Researcher: The target is a cyclic diguanosine monophosphate-binding protein from Motilimonas. Its site consists mainly of a strand, the helix after it and a nearby loop.

Target sequence: MSESERRKFSRILYQATAHLVAGEQHWSTNLLDLSLKGALVETPTDWPSEAPSSLQLQFKLGDSDIELNLAVAMCHQHKDHLGLKNISTDIETASHLKRLVQLNIGDESLLNREIDELTHHNQS

Starting minibinder, 66 residues: LPRGLIVTFTEDGVYAVQRLNNGNFIFYFGDYNLHFEESEDEYPSRREAEEAAEIAVRALDEYLRR

The two are predicted to dock like this:
């Protein structure tokens, strides 16, 4: 494992509708997994071959009261998937992201109950 | 941490920069648990504060990894 993974910031399976934004360009996609360092999404259908270097990733937290918005950079571009690296966000969003990831890592039984709520989201 | 500050993610941890009323900048830095410490110095520009924050984050990460 890389040194960054030794700090217990694992990637979680988090499936939800998400949006990528670059200026006036918008794409709908699906989140596939999520971590404190980044995210994996499906490649949007009309994704350009020369992708924007600077993007905003937007998705709603579990119960739809909170929308997270992160500045991200594309690390990997594959035919089916885009790998995104977190660049910055506001402190409130960072705290929500931290909690989401920590709940999925910290306790197997609590994780399963929280995954059921989040997976209800992700089943759609 | 003051509301509305922007958190920057690095390979080694996180930081945020705040502009003070006097026009100088300070930074907060921490690990991915968002346990922040405040810089001891003020900086005359955002860029200088950001550069110092990245050094502080890396030093903290190296200390915690031992």
């Amino acid at each position: 494992m890389s040194e960054s993974e030794r700090r217990k910031f694992s990637r979680i399976l988090y499936q939800a509708t998400a949006h990528l934004v670059a200026g006036e360009q918008h794409w709908s996609t699906n989140l596939l997994d999520l971590s404190l360092k980044g995210a994996l999404v499906e490649t949007p259908t009309d994704w350009p071959s020369e992708a924007p270097s600077s993007l905003q990733l937007q998705f709603k937290l579990g119960d739809s009261d909170i929308e997270l918005n992160l500045a991200v950079a594309m690390c990997h571009q594959h035919k089916d998937h885009l790998g995104l690296k977190n660049i910055s966000t506001d402190i409130e969003t960072a705290s929500h992201l931290k909690r989401l990831v920590q709940l999925n890592i910290g306790d197997e039984s609590l994780l399963n109950r929280e995954i059921d709520e989040l997976t209800h989201h992700n089943q759609s | 941490l003051p509301r509305g500050l922007i958190v920057t993610f690095t390979e080694d941890g996180v930081y945020a920069v705040q502009r003070l009323n006097n026009g100088n900048f300070i930074f907060y830095f921490g690990d991915y648990n968002l346990h922040f410490e405040e810089s001891e110095d003020e900086y005359p520009s955002r860029r200088e504060a950001e550069e110092a924050a990245e050094i502080a984050v890396r030093a903290l990460d190296e200390y915690l990894r031992r």

Modeller: Every structure and outcome here reflects a computed view of the interface, with nothing measured at the bench. The binder's first strand pairs with the target strand running from Asn86 to Asp90. A binder loop meets target Leu36 and Lys37, along with Ala94 and Lys98 on the helix.

Researcher: The first mutant combines V7T, E11D and L34Q. Strand residue Val7 pairs with target Thr89 and touches Ile91 and Ala94. In the binder's loops, Glu11 forms a salt bridge with target Lys37, and Leu34 rests on target Ala94 and Lys98. Do these substitutions damage binding?

Modeller: They do; predicted binding suffers badly, and no reliable pose emerges. Making two hydrophobic contacts polar may be responsible, but so may shortening the acid. The starting design stays.

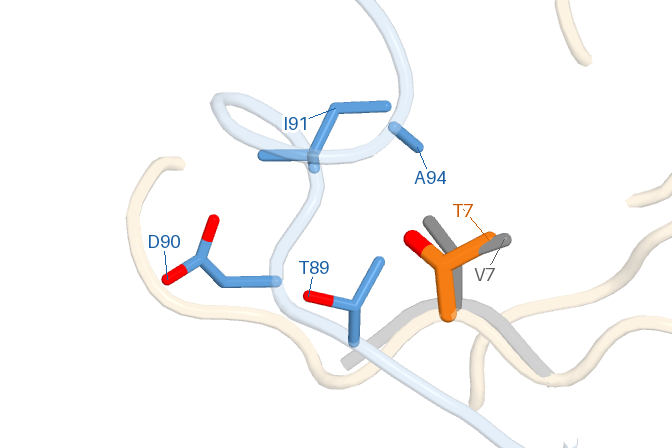
V7T overlaid on the earlier pose near target Thr89, Ile91 and Ala94, with the old side chain gray, the new one orange and target residues blue. Dashes in these pictures mark polar contacts in a single prediction; the text follows the consensus of the predictions, so the two can differ.

Researcher: L1M, Y32D and H35D all fall in loops. Leu1 touches target Ile91, Tyr32 lies against target Phe9, Leu36 and Lys37, and His35 has no lasting partner. Does complementarity improve?

Modeller: Yes, predicted binding improves, making this the best design so far. Met1 keeps the Ile91 contact, Asp32 forms a salt bridge with target Lys37, and Asp35 grazes target Lys98. Binder Gly4 and Glu11 gain backbone hydrogen bonds to target Glu92 and Lys37, respectively. Acids plausibly suit the two lysines, though no single substitution can take credit.

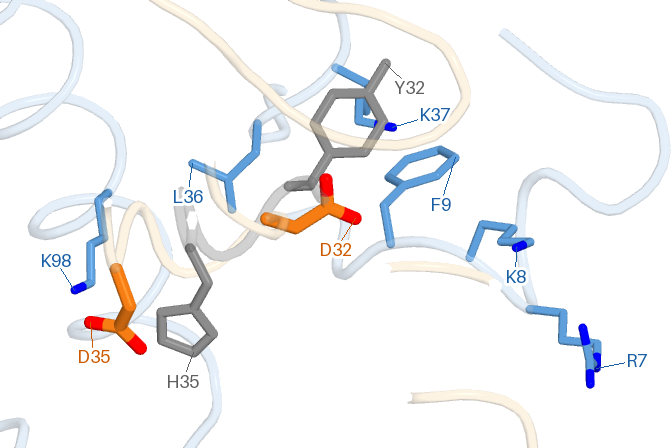
Y32D and H35D with target Phe9, Leu36, Lys37 and Lys98.

Researcher: D32F gives up that salt bridge to Lys37, and E38Q changes a loop residue without steady target contact. Is this mutant worth pursuing?

Modeller: Yes, it is predicted to bind better, and both substitutions carry forward. Phe32 lies against target Phe9 and Lys37. Ring packing may repay the lost charge pair, but Gln38, though still without a partner, could also contribute.

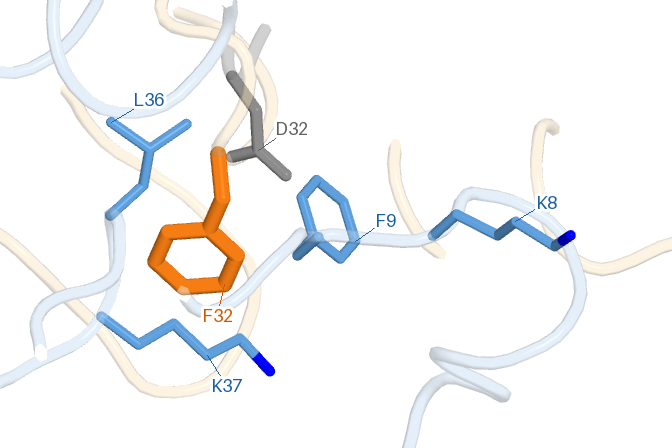
D32F with target Lys8, Phe9, Leu36 and Lys37.

Researcher: Loop residue Leu34 sits against target Ala94 and Lys98. Should L34Y go into affinity maturation?

Modeller: Yes; it seems to boost modelled binding, and it joins the best design so far. Tyr34 keeps both contacts, reaches target Leu36 and hydrogen-bonds to that residue's backbone, while its own backbone bonds to Lys98. The longer, hydroxyl-tipped ring probably helps by spanning the target's helix and loop.

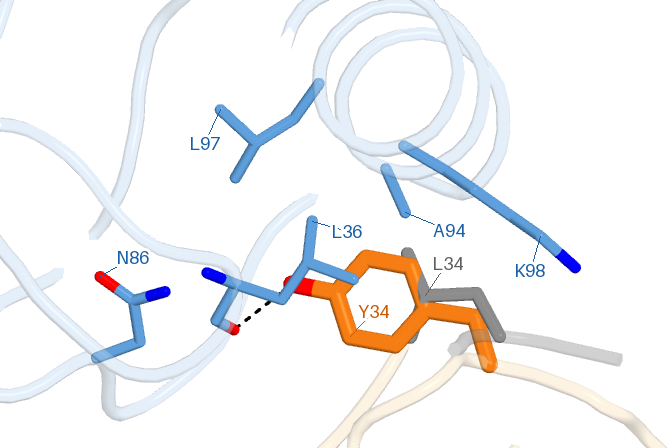
L34Y with target Leu36, Ala94, Leu97 and Lys98.

Researcher: Loop residue Arg3 touches target Glu92. The binder's strand residue Phe9 covers target Asn86, Ile87 and Ser88, pairing backbones with Ile87. Would R3D with F9P damage the interface?

Modeller: Yes, binding is expected to suffer greatly, and the binder has no dependable placement. Proline lacks an amide hydrogen and fits strands poorly, so it probably disrupts pairing as well as removing the ring. The charge reversal may add harm.

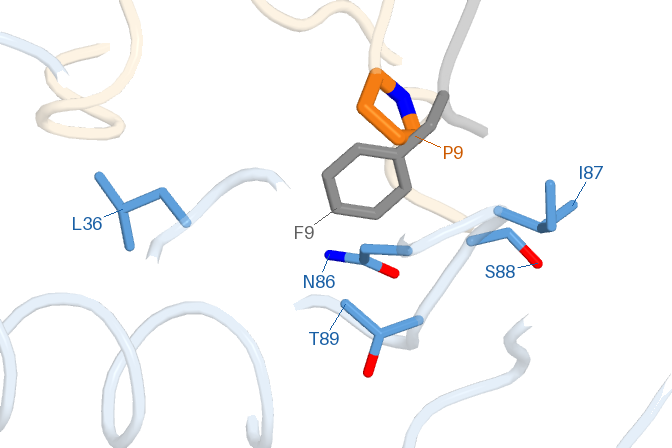
F9P with target Asn86, Ile87 and Ser88.

Researcher: On the binder's strand, Ile6 touches target Thr89 and Asp90, while Val7 pairs with Thr89 and touches Ile91. Loop residue Asp31 has no regular partner. With I6Y, V7L and D31I, does the binder become less sticky?

Modeller: Yes, it is predicted to be less sticky, so these are dropped. Tyr6 and Leu7 keep the old contacts, Leu7 adds target Ala94, and Ile31 reaches target Phe9. The contacts don't explain the decline.

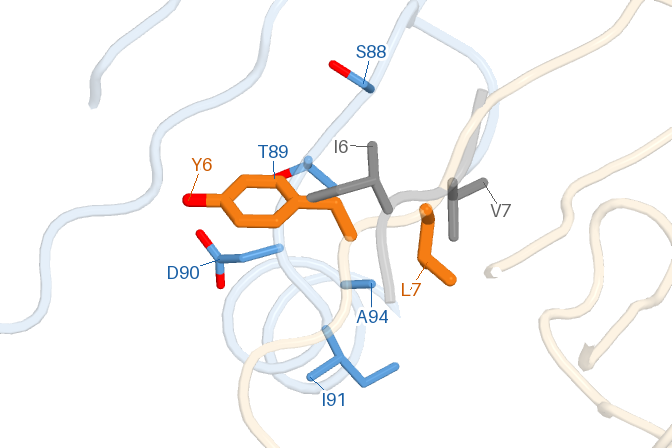
V7L and I6Y with target Thr89, Asp90, Ile91 and Ala94.

Researcher: Now I6Y comes with D31W and N33E. Ile6 lies on target Thr89 and Asp90, Asp31 lacks a partner, and loop residue Asn33 bonds through its backbone to target Lys98. Assess whether this damages binding.

Modeller: It does; computed binding falls steeply, leaving no trustworthy pose. Tyr6 allows a pose in the previous mutant, so suspicion leans toward the loop's bulky tryptophan or new glutamate, though neither is isolated.

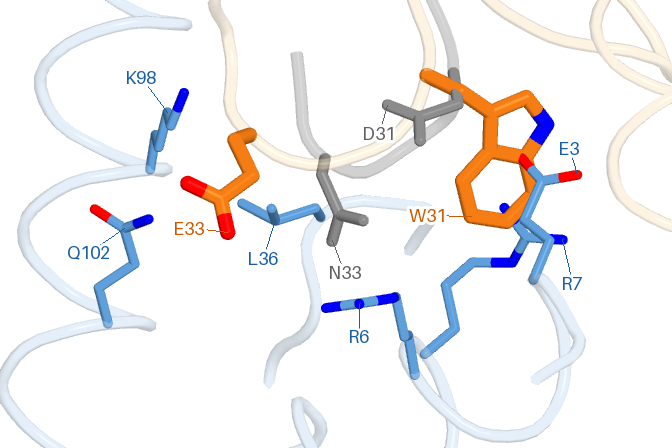
N33E and D31W overlaid on the earlier pose near target Arg6, Leu36 and Lys98.

Researcher: I6L reshapes that same side chain over target Thr89 and Asp90, and D61E alters a helix residue with no steady target contact. Do they improve the fit?

Modeller: No, predicted binding is about unchanged, and neither is kept. Leu6 touches target Ser88 and Thr89, while Glu61 finds no partner. One aliphatic side chain apparently stands in for another.

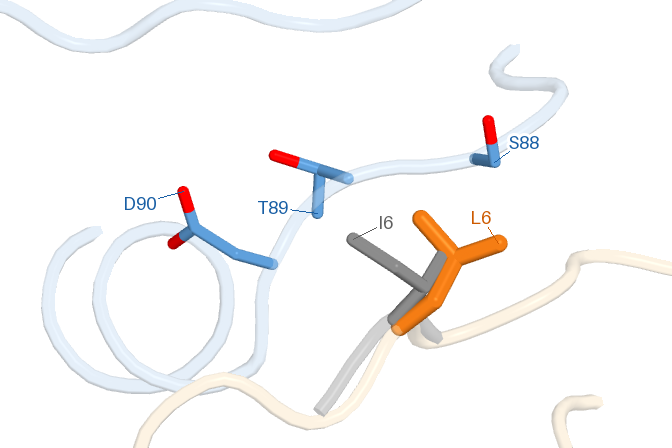
I6L with target Ser88, Thr89 and Asp90.

Researcher: In the best design so far, loop residue Phe32 leans on target Lys37. Is F32Y worth pursuing?

Modeller: No, it is predicted to bind worse. Tyr32 still leans on Lys37, so the contacts offer no clear reason why the added hydroxyl hurts.

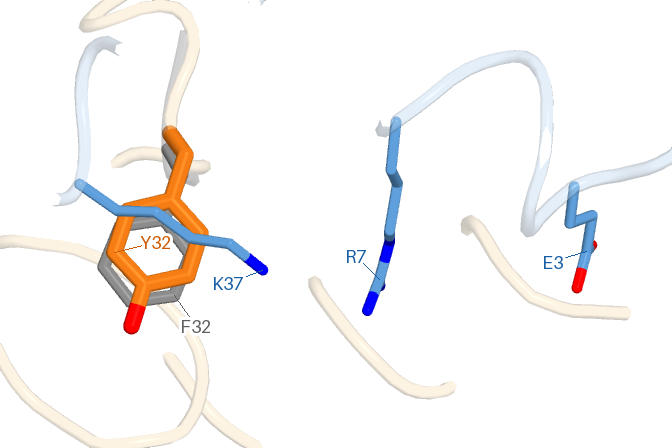
F32Y with target Glu3, Arg7 and Lys37.

Researcher: Ile6 covers target Thr89 and Asp90, and loop residue Asp35 now has a salt bridge with target Lys98. Should I6S with D35E go into affinity maturation?

Modeller: No; the pair seems to undermine modelled binding. Ser6 only skims the target strand, and Glu35 brushes Lys98 without the bridge. Serine may be too small to pack, or the longer acid poorly positioned, or both.

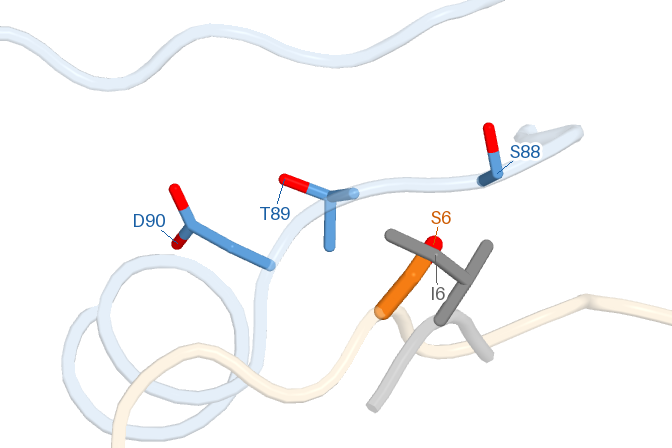
I6S with target Ser88, Thr89 and Asp90.

Researcher: V7K and F9M both change the binder's strand, where Val7 meets target Thr89 and Ile91, and Phe9 spans target Asn86 to Ser88. Can you tell me whether they damage the interface?

Modeller: Yes, predicted binding suffers severely, with no convincing pose. A charge beside hydrophobic Ile91 and the loss of a rigid ring are both plausible causes.

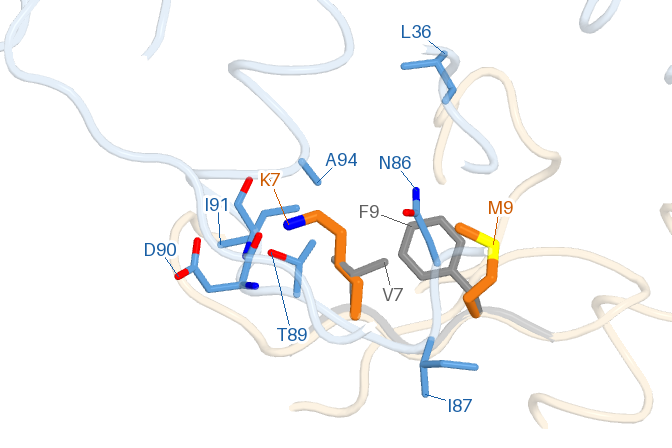
F9M and V7K overlaid on the earlier pose near target Asn86, Ile87, Thr89 and Ile91.

Researcher: Binder Phe9 pairs with target Ile87 and covers its neighbours, while Tyr34 contacts target Leu36, Ala94 and Lys98. With F9P and Y34G, is the binder less sticky?

Modeller: Yes, far less sticky in the prediction, which cannot place it with confidence. Both mutants containing Pro9 fare this way, consistent with disrupted strand pairing, although glycine also strips the loop of its tyrosine ring.

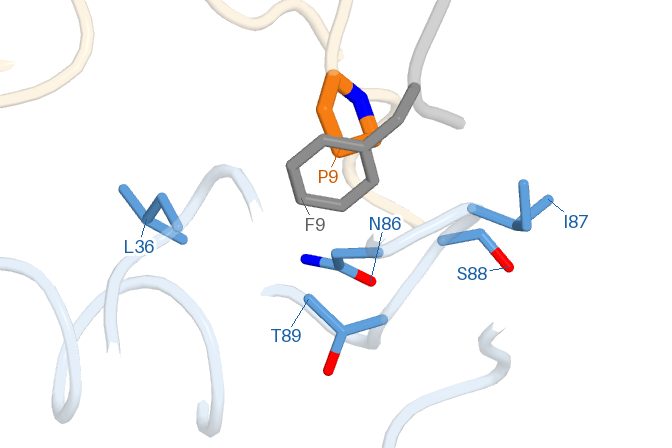
F9P with target Leu36 and Asn86 through Thr89.

Researcher: Next are the loop substitutions M1A, L5H and N33L. Met1 and Leu5 touch target Ile91, Leu5 also pairs with its backbone, and Asn33 bonds to target Lys98. Do they damage binding?

Modeller: They do; predicted binding drops sharply. Ala1 still touches Ile91, while His5 keeps the backbone bond but loses the packing. Leu33 retains its backbone bond and adds contact with target Lys8. Thinner hydrophobic cover on Ile91 is one possible cause among these changes.

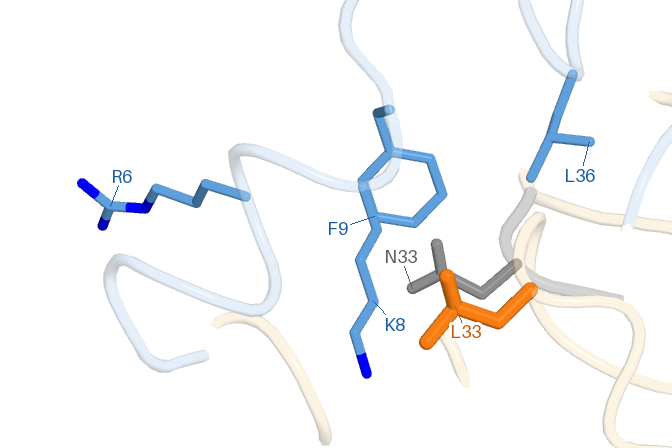
N33L with target Arg6, Lys8, Phe9 and Leu36.

Researcher: F9H swaps the ring lying over target Asn86, Ile87 and Ser88, and D61E again changes the partnerless helix position. Does complementarity improve?

Modeller: No, computed binding worsens greatly. His9 keeps the pairing with Ile87 but loses Ser88, and binder Tyr34 loses its hydrogen bond to target Leu36. Since D61E is tolerated alongside I6L, the smaller, more polar ring is the likelier cause.

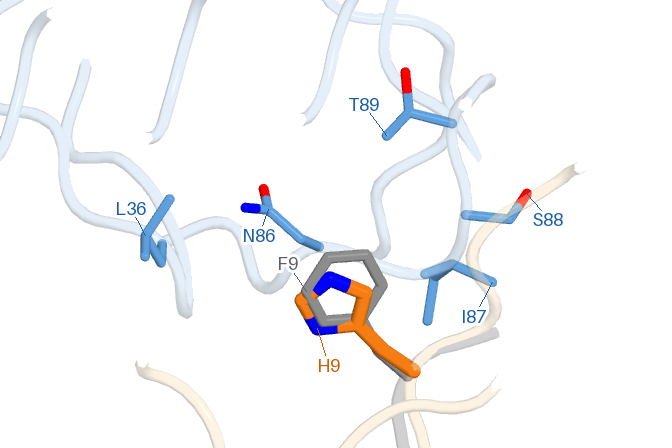
F9H with target Leu36, Asn86, Ile87 and Ser88.

Researcher: Tyr34 nestles against target Leu36, Ala94 and Lys98, with hydrogen bonds to Leu36 and Lys98. Is Y34E worth pursuing?

Modeller: No, it is predicted to bind far worse. Glu34 retains only the backbone bond to Lys98, and extra packing elsewhere doesn't compensate. Despite the nearby lysine, this spot appears to need hydrophobic bulk, which leucine and tyrosine both supply.

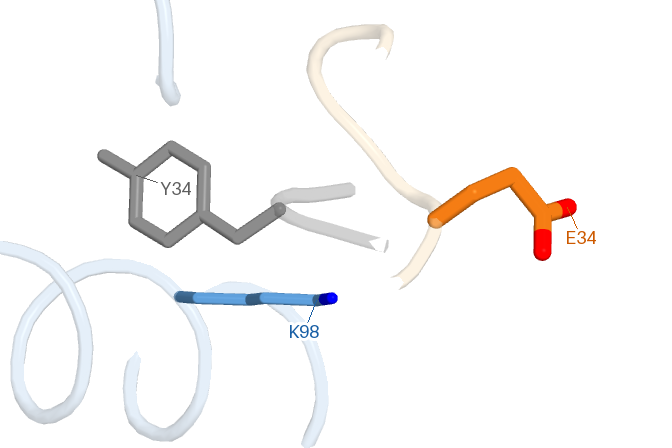
Y34E beside target Lys98, with the old binder overlaid on the new pose.

Researcher: In the binder's loops, Asp12 has no steady partner and Phe32 rests on target Lys37. Should D12F with F32D go into affinity maturation?

Modeller: That is optional; modelled binding seems unaffected, and the best design so far stands. Phe12 finds no partner, while Asp32 restores the salt bridge to Lys37. A ring and an acid may be comparable ways to engage that lysine, which cautions against crediting the earlier gain to D32F alone.

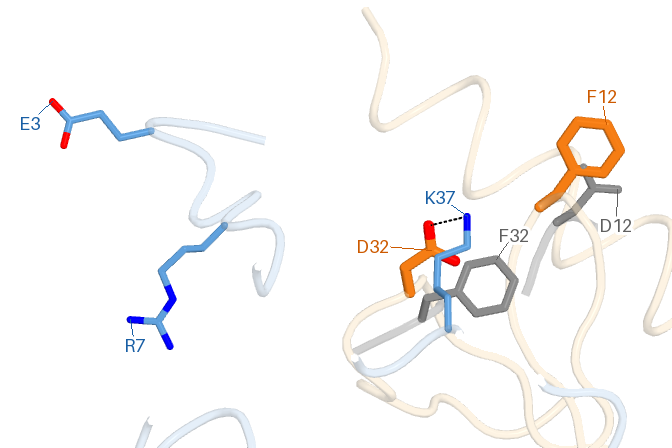
F32D and D12F with target Glu3, Arg7 and Lys37.

Researcher: F9W enlarges the binder's ring over target Asn86, Ile87 and Ser88. Would it damage the interface?

Modeller: No, binding is expected to hold at about the same level, so Phe9 stays. Trp9 preserves the pairing and packing, adds target Thr89 and hydrogen-bonds to the backbone of target Leu36. There seems to be room for a larger aromatic, without a clear reward.

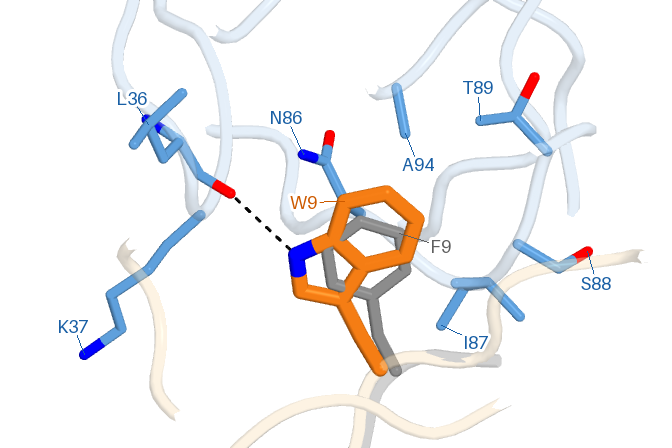
F9W with target Leu36 and Asn86 through Thr89.

Researcher: Which design is best overall?

Modeller: The one carrying L1M, Y32F, L34Y, H35D and E38Q relative to the start. It is predicted to bind far better than the starting design, with a confidently modelled interface.

Final sequence: MPRGLIVTFTEDGVYAVQRLNNGNFIFYFGDFNYDFEQSEDEYPSRREAEEAAEIAVRALDEYLRR

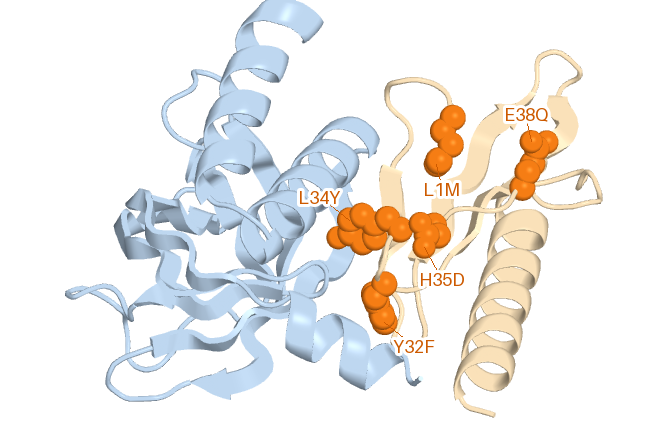
The final complex, with the target pale blue, the binder pale orange and side chains that differ from the start as orange spheres.

Researcher: What does this target want from a binder?

Modeller: The predictions favor backbone pairing from binder positions 5, 7 and 9 to target Ile91, Thr89 and Ile87. Around it, they favor hydrophobic Met1, Leu5 and Val7 against Ile91, isoleucine or leucine at 6, and phenylalanine or tryptophan at 9. In the binder's loop, tyrosine at 34 is the clearest gain, linking target Leu36 to Ala94 and Lys98. Phenylalanine, or perhaps aspartate, at 32 suits target Lys37, and aspartate at 35 pairs with target Lys98.

Single substitutions argue against glutamate at 34 and tyrosine at 32. Less directly, combined ones argue against proline, histidine or methionine at 9 and polar side chains at 5, 6 and 7. Extra contacts alone don't ensure better predicted binding.